Client: The target is a cysteine-rich CPCC domain-containing protein from Gammaproteobacteria, possibly just one domain of it.

Target sequence: MVKDNKIMDRFVSMEKHGCPICGYSDITVLDDFNLTTYEICECCGSESGVEYDQYSTPEAITKVRNEWVVEKRCEWWGDKSSIPKDWVPYSQMKSAGIKVPNRD

Starting minibinder: QQSLLERLLEAHRQFVDQYQAFRAELAQKLSAKERRSNPAVQRFKAEALRRNAEIRALMRAAQ

The two are predicted to dock like this:
């Protein structure tokens, strides 16, 4: 029956692929059943199930993102050899549909 | 009455809250690198993954 899966789907709007914080695409943050994977984003260092989870509000996600953007200045967290060629953090966020924080 | 799946999902949410609180407590003392290698953090993460697997198996069986 599909009913029990509807309960999980009803409360989860987060994409399963891609980091919701920084837009880095090579990560799976929710599995097929909308459970957090505990994978750590190579780009921003945020961990699925720790800094956020499937129940996080947009406000909570924005708070984590602002810390990475403002305090860490979009610094690549992981191995520098993993940085995609021609990587630009604002382009990455824009491509993921993330509204980029500004001063105003 | 709640179904078994609903009870397991609620227990999972409570465990996730405990894990997040534990990680936050350690963050006051340890860097992210030190937390990642911490044996207690690894045990919490292993238990979280085990619980995820149990819920996943139940959901698959209910399909």
């Amino acid at each position: 029956m599909v009913k029990d899966n509807k309960i999980m789907d009803r409360f989860v709007s987060m994409e399963k692929h891609g980091c919701p914080i920084c837009g880095y695409s090579d990560i799976t943050v929710l599995d097929d059943f909308n459970l957090t994977t505990y994978e750590i984003c190579e780009c921003c260092g945020s961990e699925s199930g720790v800094e956020y989870d499937q129940y996080s509000t947009p406000e909570a996600i924005t708070k984590v993102r602002n810390e990475w953007v403002v305090e860490k200045r979009c610094e690549w967290w992981g191995d520098k050899s993993s940085i995609p060629k021609d990587w630009v953090p604002y382009s990455q966020m824009k491509s993921a549909g993330i509204k980029v924080p500004n001063r105003d | 009455q709640q179904s078994l799946l609903e009870r397991l999902l609620e227990a999972h949410r409570q465990f996730v809250d405990q894990y997040q609180a534990f990680r936050a407590e350690l963050a006051q003392k340890l860097s992210a690198k030190e937390r990642r290698s911490n044996p207690a953090v690894q045990r919490f993460k292993a238990e979280a993954l085990r619980r995820n697997a149990e819920i996943r198996a139940l959901m698959r069986a209910a399909q």

How does this 63-residue design sit?

Consultant: Mainly on its first and third helices. On helix 3, binder Lys45 and Arg56 form salt bridges with target Glu47 and Asp31, while Asn52 hydrogen-bonds to the backbone of target Thr36. Nearby side chains cover the target's Phe33, Leu35 and Tyr38. Helix 1 reaches target Ile7, Met8, Val50 and Tyr55.

All structures and mutation effects here are inferred by computation, not measured. Each round mutates the reference, meaning the best binder so far.

Client: Rank E6T, N52S, I55V and R56E together against the starting design. Which binds more strongly?

Consultant: The starting design, by prediction. The variant has no reliable placement. Binder Arg56 paired with target Asp31, which glutamate would probably repel, and serine may not reach the backbone that binder Asn52 bonded. No single mutation can be blamed, though.

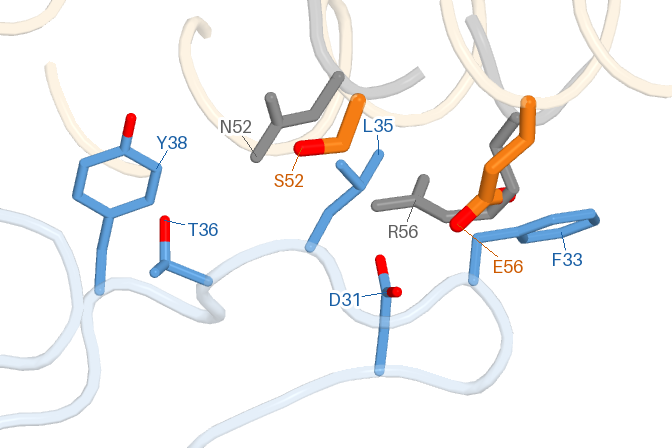
R56E and N52S near target Asp31, Phe33, Leu35 and Thr36, with old side chains gray, new ones orange and target residues blue. The close-ups each come from a single predicted structure, whose polar contacts are dashed; the text goes by what most predictions agree on, which may be fewer bonds.

Client: Is the R36V variant worse at binding?

Consultant: No, it is predicted to be better, and becomes the reference. On helix 2, binder Arg36 only grazed target Ile40, Gly45 and Trp77, whereas valine rests against Ile40 and Trp77. A compact nonpolar group plausibly suits that greasy patch. The binder also shifts, trading some contacts for new hydrogen bonds from its His12, Tyr19 and Gln20.

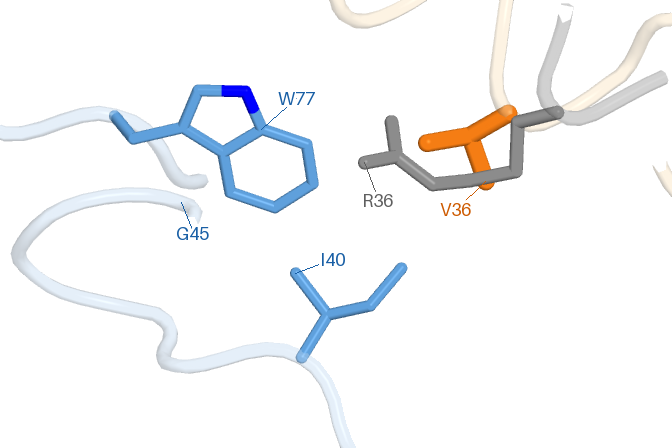
R36V beside target Ile40, Gly45 and Trp77.

Client: With R23L, Q28K, N52Q and M59R, would binding get stronger?

Consultant: No, it is predicted to weaken sharply, with no dependable pose. Binder Arg23 had salt bridges to target Glu47 and Glu51, Asn52 had its backbone bond, and Met59 lay among nonpolar target side chains. Binder Gln28 had no lasting contact. Their effects cannot be separated here.

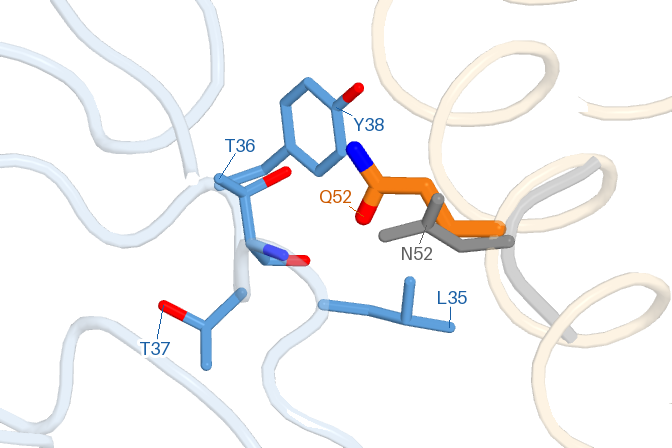
N52Q near target Leu35, Thr36, Thr37 and Tyr38.

Client: Is the combination L5W, V16N, R23A and N52A deleterious?

Consultant: Yes, in the prediction. In a shifted pose, binder Trp5 reaches target Ile7, and binder Asn16 bonds to target Asp53. But the alanines give up the salt bridges at binder position 23 and the backbone bond at 52, losses that may outweigh the gains.

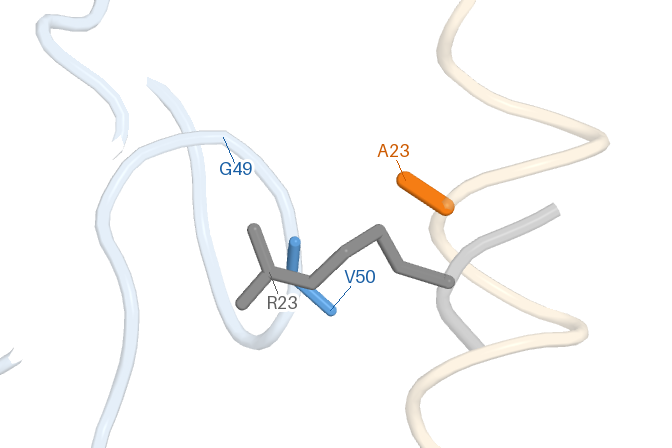
R23A beside target Gly49 and Val50.

Client: Which binds more strongly, R13I or the reference?

Consultant: The reference is predicted to. Binder Arg13 both lay against target Tyr55 and hydrogen-bonded to it. Isoleucine cannot make that bond and hardly reaches the ring. The binder moves, and its His12 and Tyr19 lose their hydrogen bonds too.

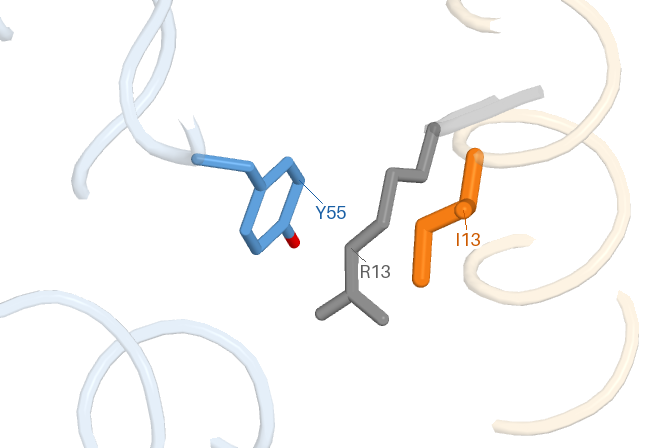
R13I beside target Tyr55.

Client: Is M59R alone worse than the reference?

Consultant: Yes, far worse by prediction, and the binder cannot be placed with confidence. Its Met59 nestled among target Met8, Phe11, Phe33 and Leu35. In this arrangement, a charge probably fits poorly among those nonpolar groups.

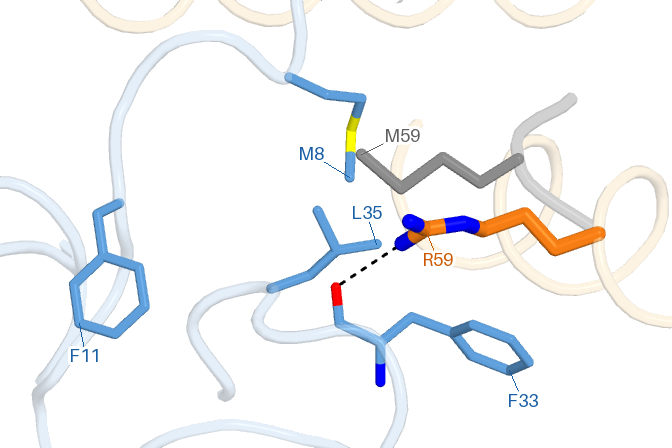
M59R with target Met8, Phe11, Phe33 and Leu35.

Client: Would R13Q, Q20N, I55A and R56I strengthen binding?

Consultant: No, it is expected to weaken. Binder Ile56 touches target Phe33 and Leu35 but cannot pair with Asp31, and binder Ala55 no longer reaches that leucine. As the pose shifts, binder positions 13 and 20 also lose their hydrogen bonds to target Tyr55 and Val50.

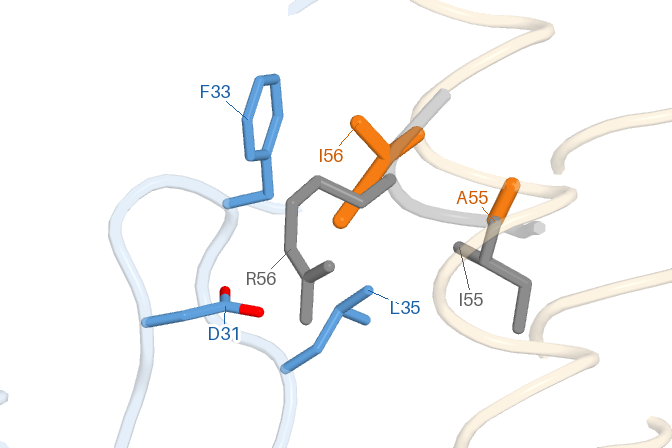
R56I and I55A near target Asp31, Phe33 and Leu35.

Client: Does K45L harm binding?

Consultant: Yes, it is predicted to. Binder Lys45 lay against target Tyr38 and donated a hydrogen bond to its backbone. Leucine keeps only the packing, which suggests that the lysine's polar tip matters.

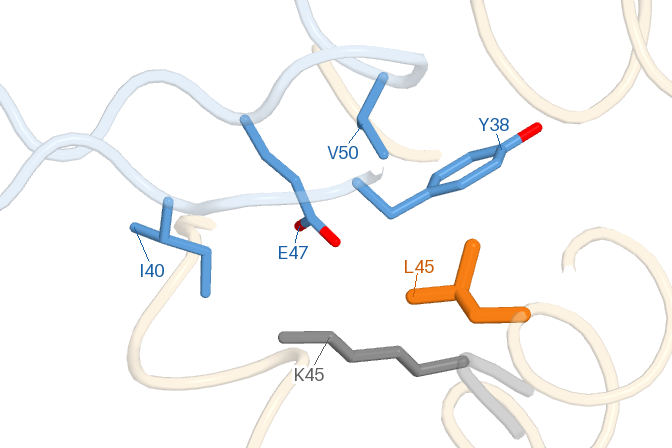
K45L with target Tyr38, Ile40, Glu47 and Val50.

Client: How does Q63L rank against the reference?

Consultant: The reference has the stronger predicted binding. Gln63, the binder's last residue, rested on target Phe33. Leucine might seem a natural partner for that ring, yet it makes no lasting contact. The contacts don't reveal why.

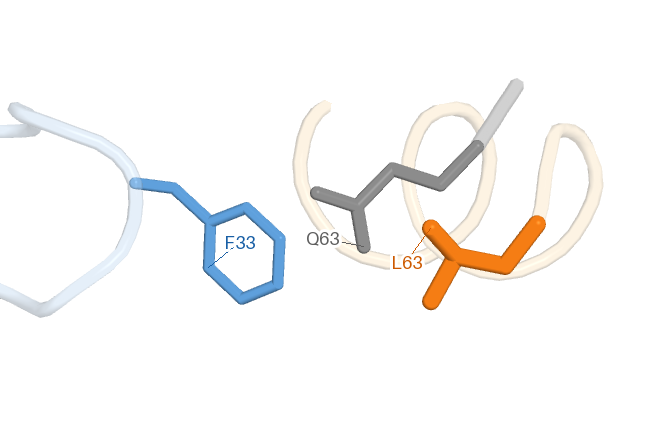
Q63L near target Phe33.

Client: Is a variant with R23F, A32R and R56E a worse binder?

Consultant: Yes, much worse as modelled, with no trustworthy pose. It removes binder arginines that paired with target Glu47, Glu51 and Asp31, and may bring like charges together at the aspartate. It also enlarges binder Ala32, which touched target Trp77, but that mutation's share is unknown.

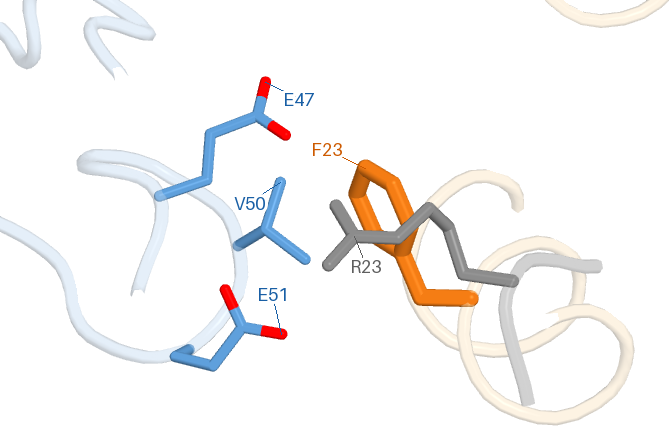
R23F near target Glu47, Val50 and Glu51.

Client: If the binder carried A32R, N52L and R56Q, would it bind more tightly?

Consultant: No, predicted binding falls steeply, and the placement is uncertain. Leucine cannot replace binder Asn52's hydrogen bond to target Thr36, nor can glutamine form a salt bridge with target Asp31. Those losses could explain it, though A32R is again mixed in.

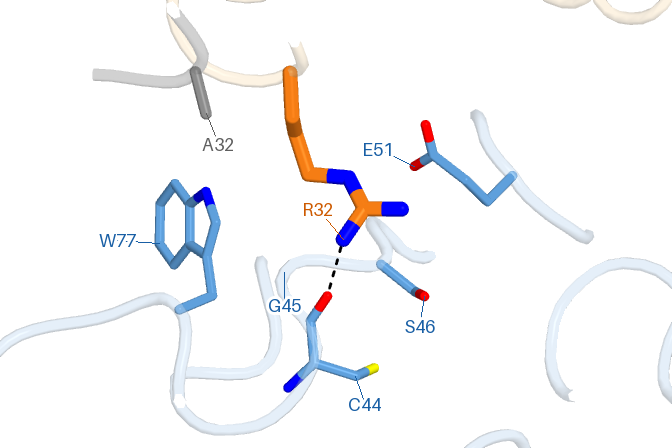
A32R near target Cys44, Gly45, Glu51 and Trp77.

Client: Are L9M, R23Y, K45W and Q63N deleterious together?

Consultant: Yes, severely so by prediction, and no convincing pose emerges. Aromatic rings replace two positive binder side chains, Arg23 by the target's glutamates and Lys45 on target Tyr38, so bulk or lost charge may be responsible. Binder Leu9 and Gln63 had touched target Ile7 and Phe33.

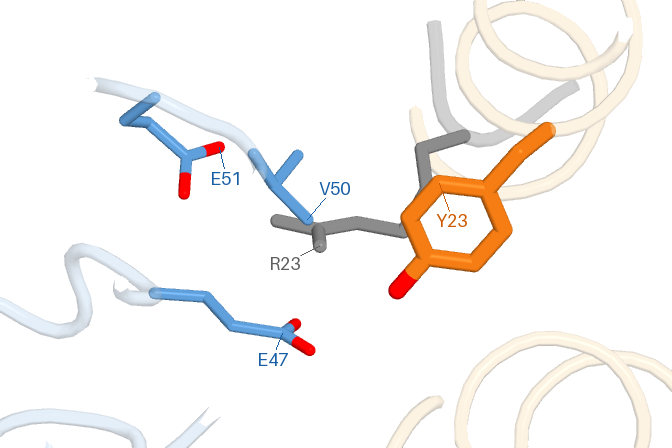
R23Y near target Glu47, Val50 and Glu51.

Client: Rank L9N, Y19F and R60L against the reference.

Consultant: The reference is predicted to bind more strongly. Phe19 lacks the hydroxyl with which binder Tyr19 bonded to target Glu47, and it loses contact as the pose shifts. Binder Asn9 only brushes target Ile7, while binder Leu60 keeps the contact with target Phe33.

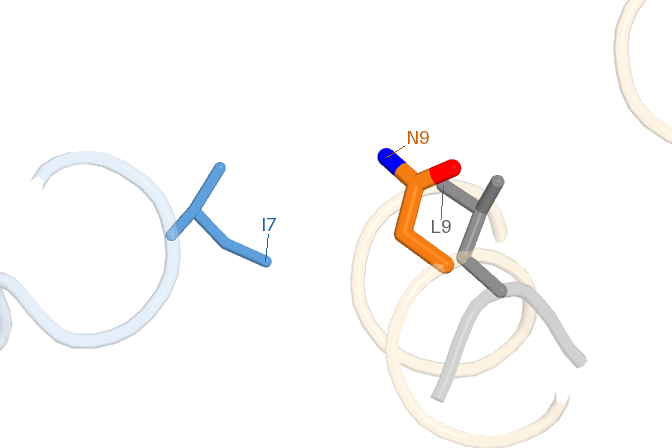
L9N beside target Ile7.

Client: Is the variant with L9Q, R23L, A32R and Q42R worse?

Consultant: No, its predicted binding is better, and all four carry forward into the reference. Binder Leu23 gives up the salt bridges but stays on target Val50, while binder Arg35 picks up target Glu51, perhaps compensating. Binder Arg32 touches target Trp77 as alanine did, and Gln9 and Arg42 have no steady partners. The contacts don't fully explain the gain, but R23L and A32R, both seen in losing combinations, are acceptable in this one.

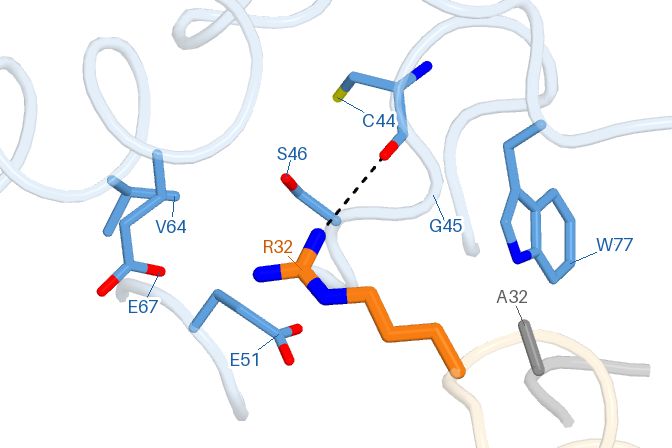
A32R near target Cys44, Gly45, Glu51 and Trp77.

Client: Would adding H12F make binding stronger?

Consultant: No, it is predicted to become far weaker. In this reference, binder His12 only skims target Tyr38. Phenylalanine settles on target Leu35, but the binder moves and its Tyr19 and Gln20 lose their hold around target Glu47 and Val50. The new contact may come at the expense of the wider fit.

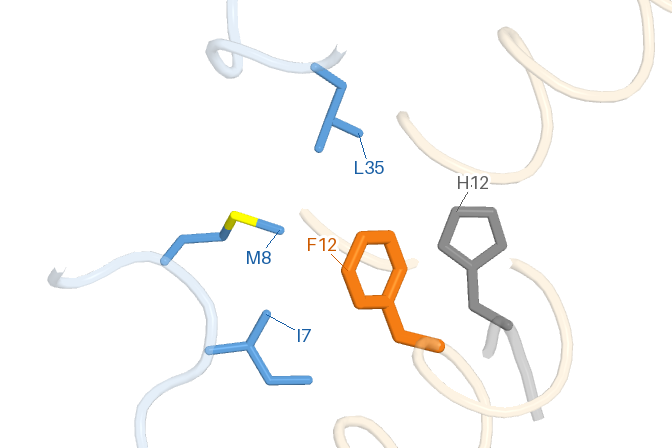
H12F with target Ile7, Met8 and Leu35.

Client: Is the set S31T, V41N and M59R deleterious?

Consultant: No, it is predicted to be a large advantage, and becomes the reference. Binder Thr31 and Asn41 make no steady target contact. Binder Arg59 lies on target Phe33 and hydrogen-bonds to its backbone, and binder Arg32 gains a salt bridge with target Glu51.

M59R alone fared badly earlier, when the methionine also touched target Met8 and Phe11. In the design mutated here it touched only Phe33 and Leu35, so a more open site may now admit a charge. The other two mutations could also contribute indirectly.

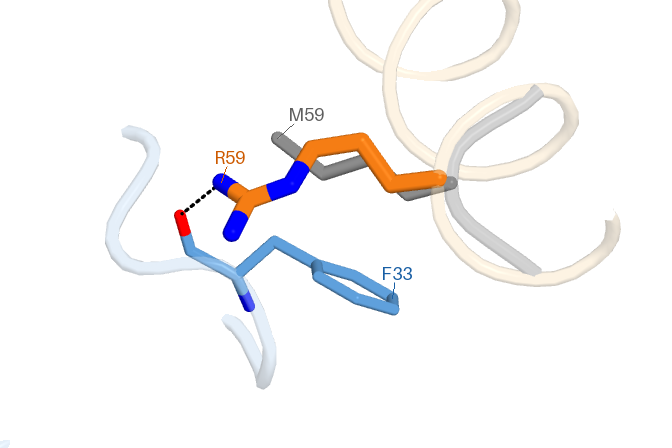
M59R beside target Phe33.

Client: Which binds more strongly, the reference or a variant with Y19D, R35Y, N52V and I55F?

Consultant: The reference, by a wide predicted margin, and the variant has no credible pose. Tyrosine cannot keep binder Arg35's salt bridges to target Glu47 and Glu51, and valine cannot make binder Asn52's backbone bond. Binder Tyr19 and Ile55, which covered target Tyr38 and Leu35, change as well, so the cause may be shared.

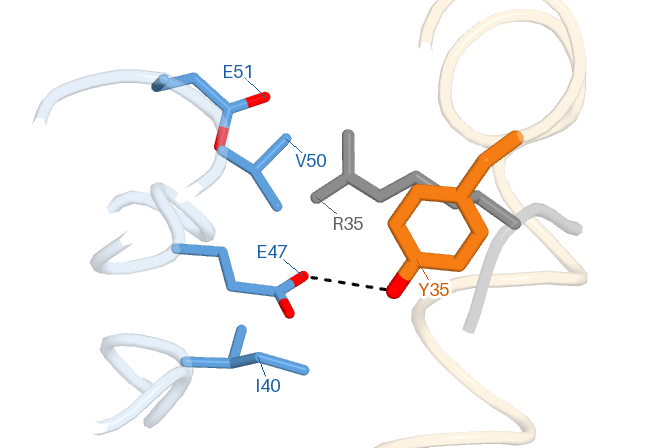
R35Y near target Ile40, Glu47, Val50 and Glu51.

Client: Which design is best overall?

Consultant: The one carrying L9Q, R23L, S31T, A32R, R36V, V41N, Q42R and M59R. Its interface is confidently modelled, and its predicted binding is far better than at the start.

Final sequence: QQSLLERLQEAHRQFVDQYQAFLAELAQKLTRKERVSNPANRRFKAEALRRNAEIRALRRAAQ

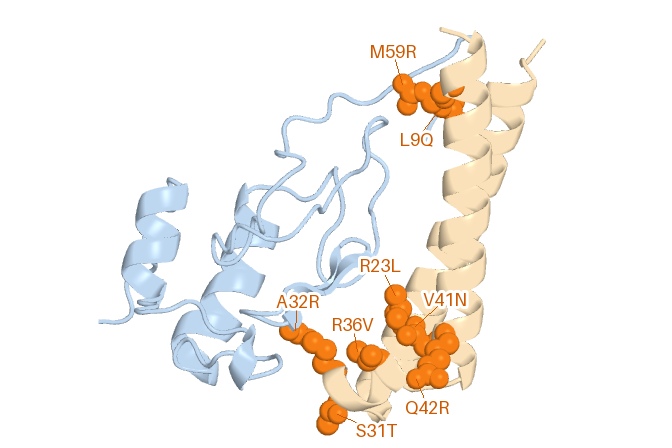
The final complex, with the target pale blue, the binder pale orange and side chains that differ from the start as orange spheres.

Client: What does this target want from a binder?

Consultant: The predictions favor positive charges facing its acids, with nonpolar packing between them. Binder Arg32, Arg35 and Lys45 serve target Glu47 and Glu51, and binder Arg56 serves target Asp31. A compact valine at binder position 36 suits target Ile40 and Trp77, with binder Lys33 also on that tryptophan. Binder Tyr19 and Leu49 cover target Tyr38, binder Leu23 covers target Val50, and binder Ile55 covers target Leu35.

They also favor hydrogen-bond donors that reach the target's backbone: binder Gln20, Lys45, Asn52 and, in the final setting, Arg59. Every variant that changed binder Asn52, Ile55 or Arg56 ranked lower, although none changed one of them alone.

They argue against acids facing the target's acids, and against assuming that greasier is better, since H12F, R13I, K45L and Q63L each lowered predicted binding on their own. They also disfavor a charge at binder position 59 while nonpolar target residues enclose it, so that choice depends on the rest of the design.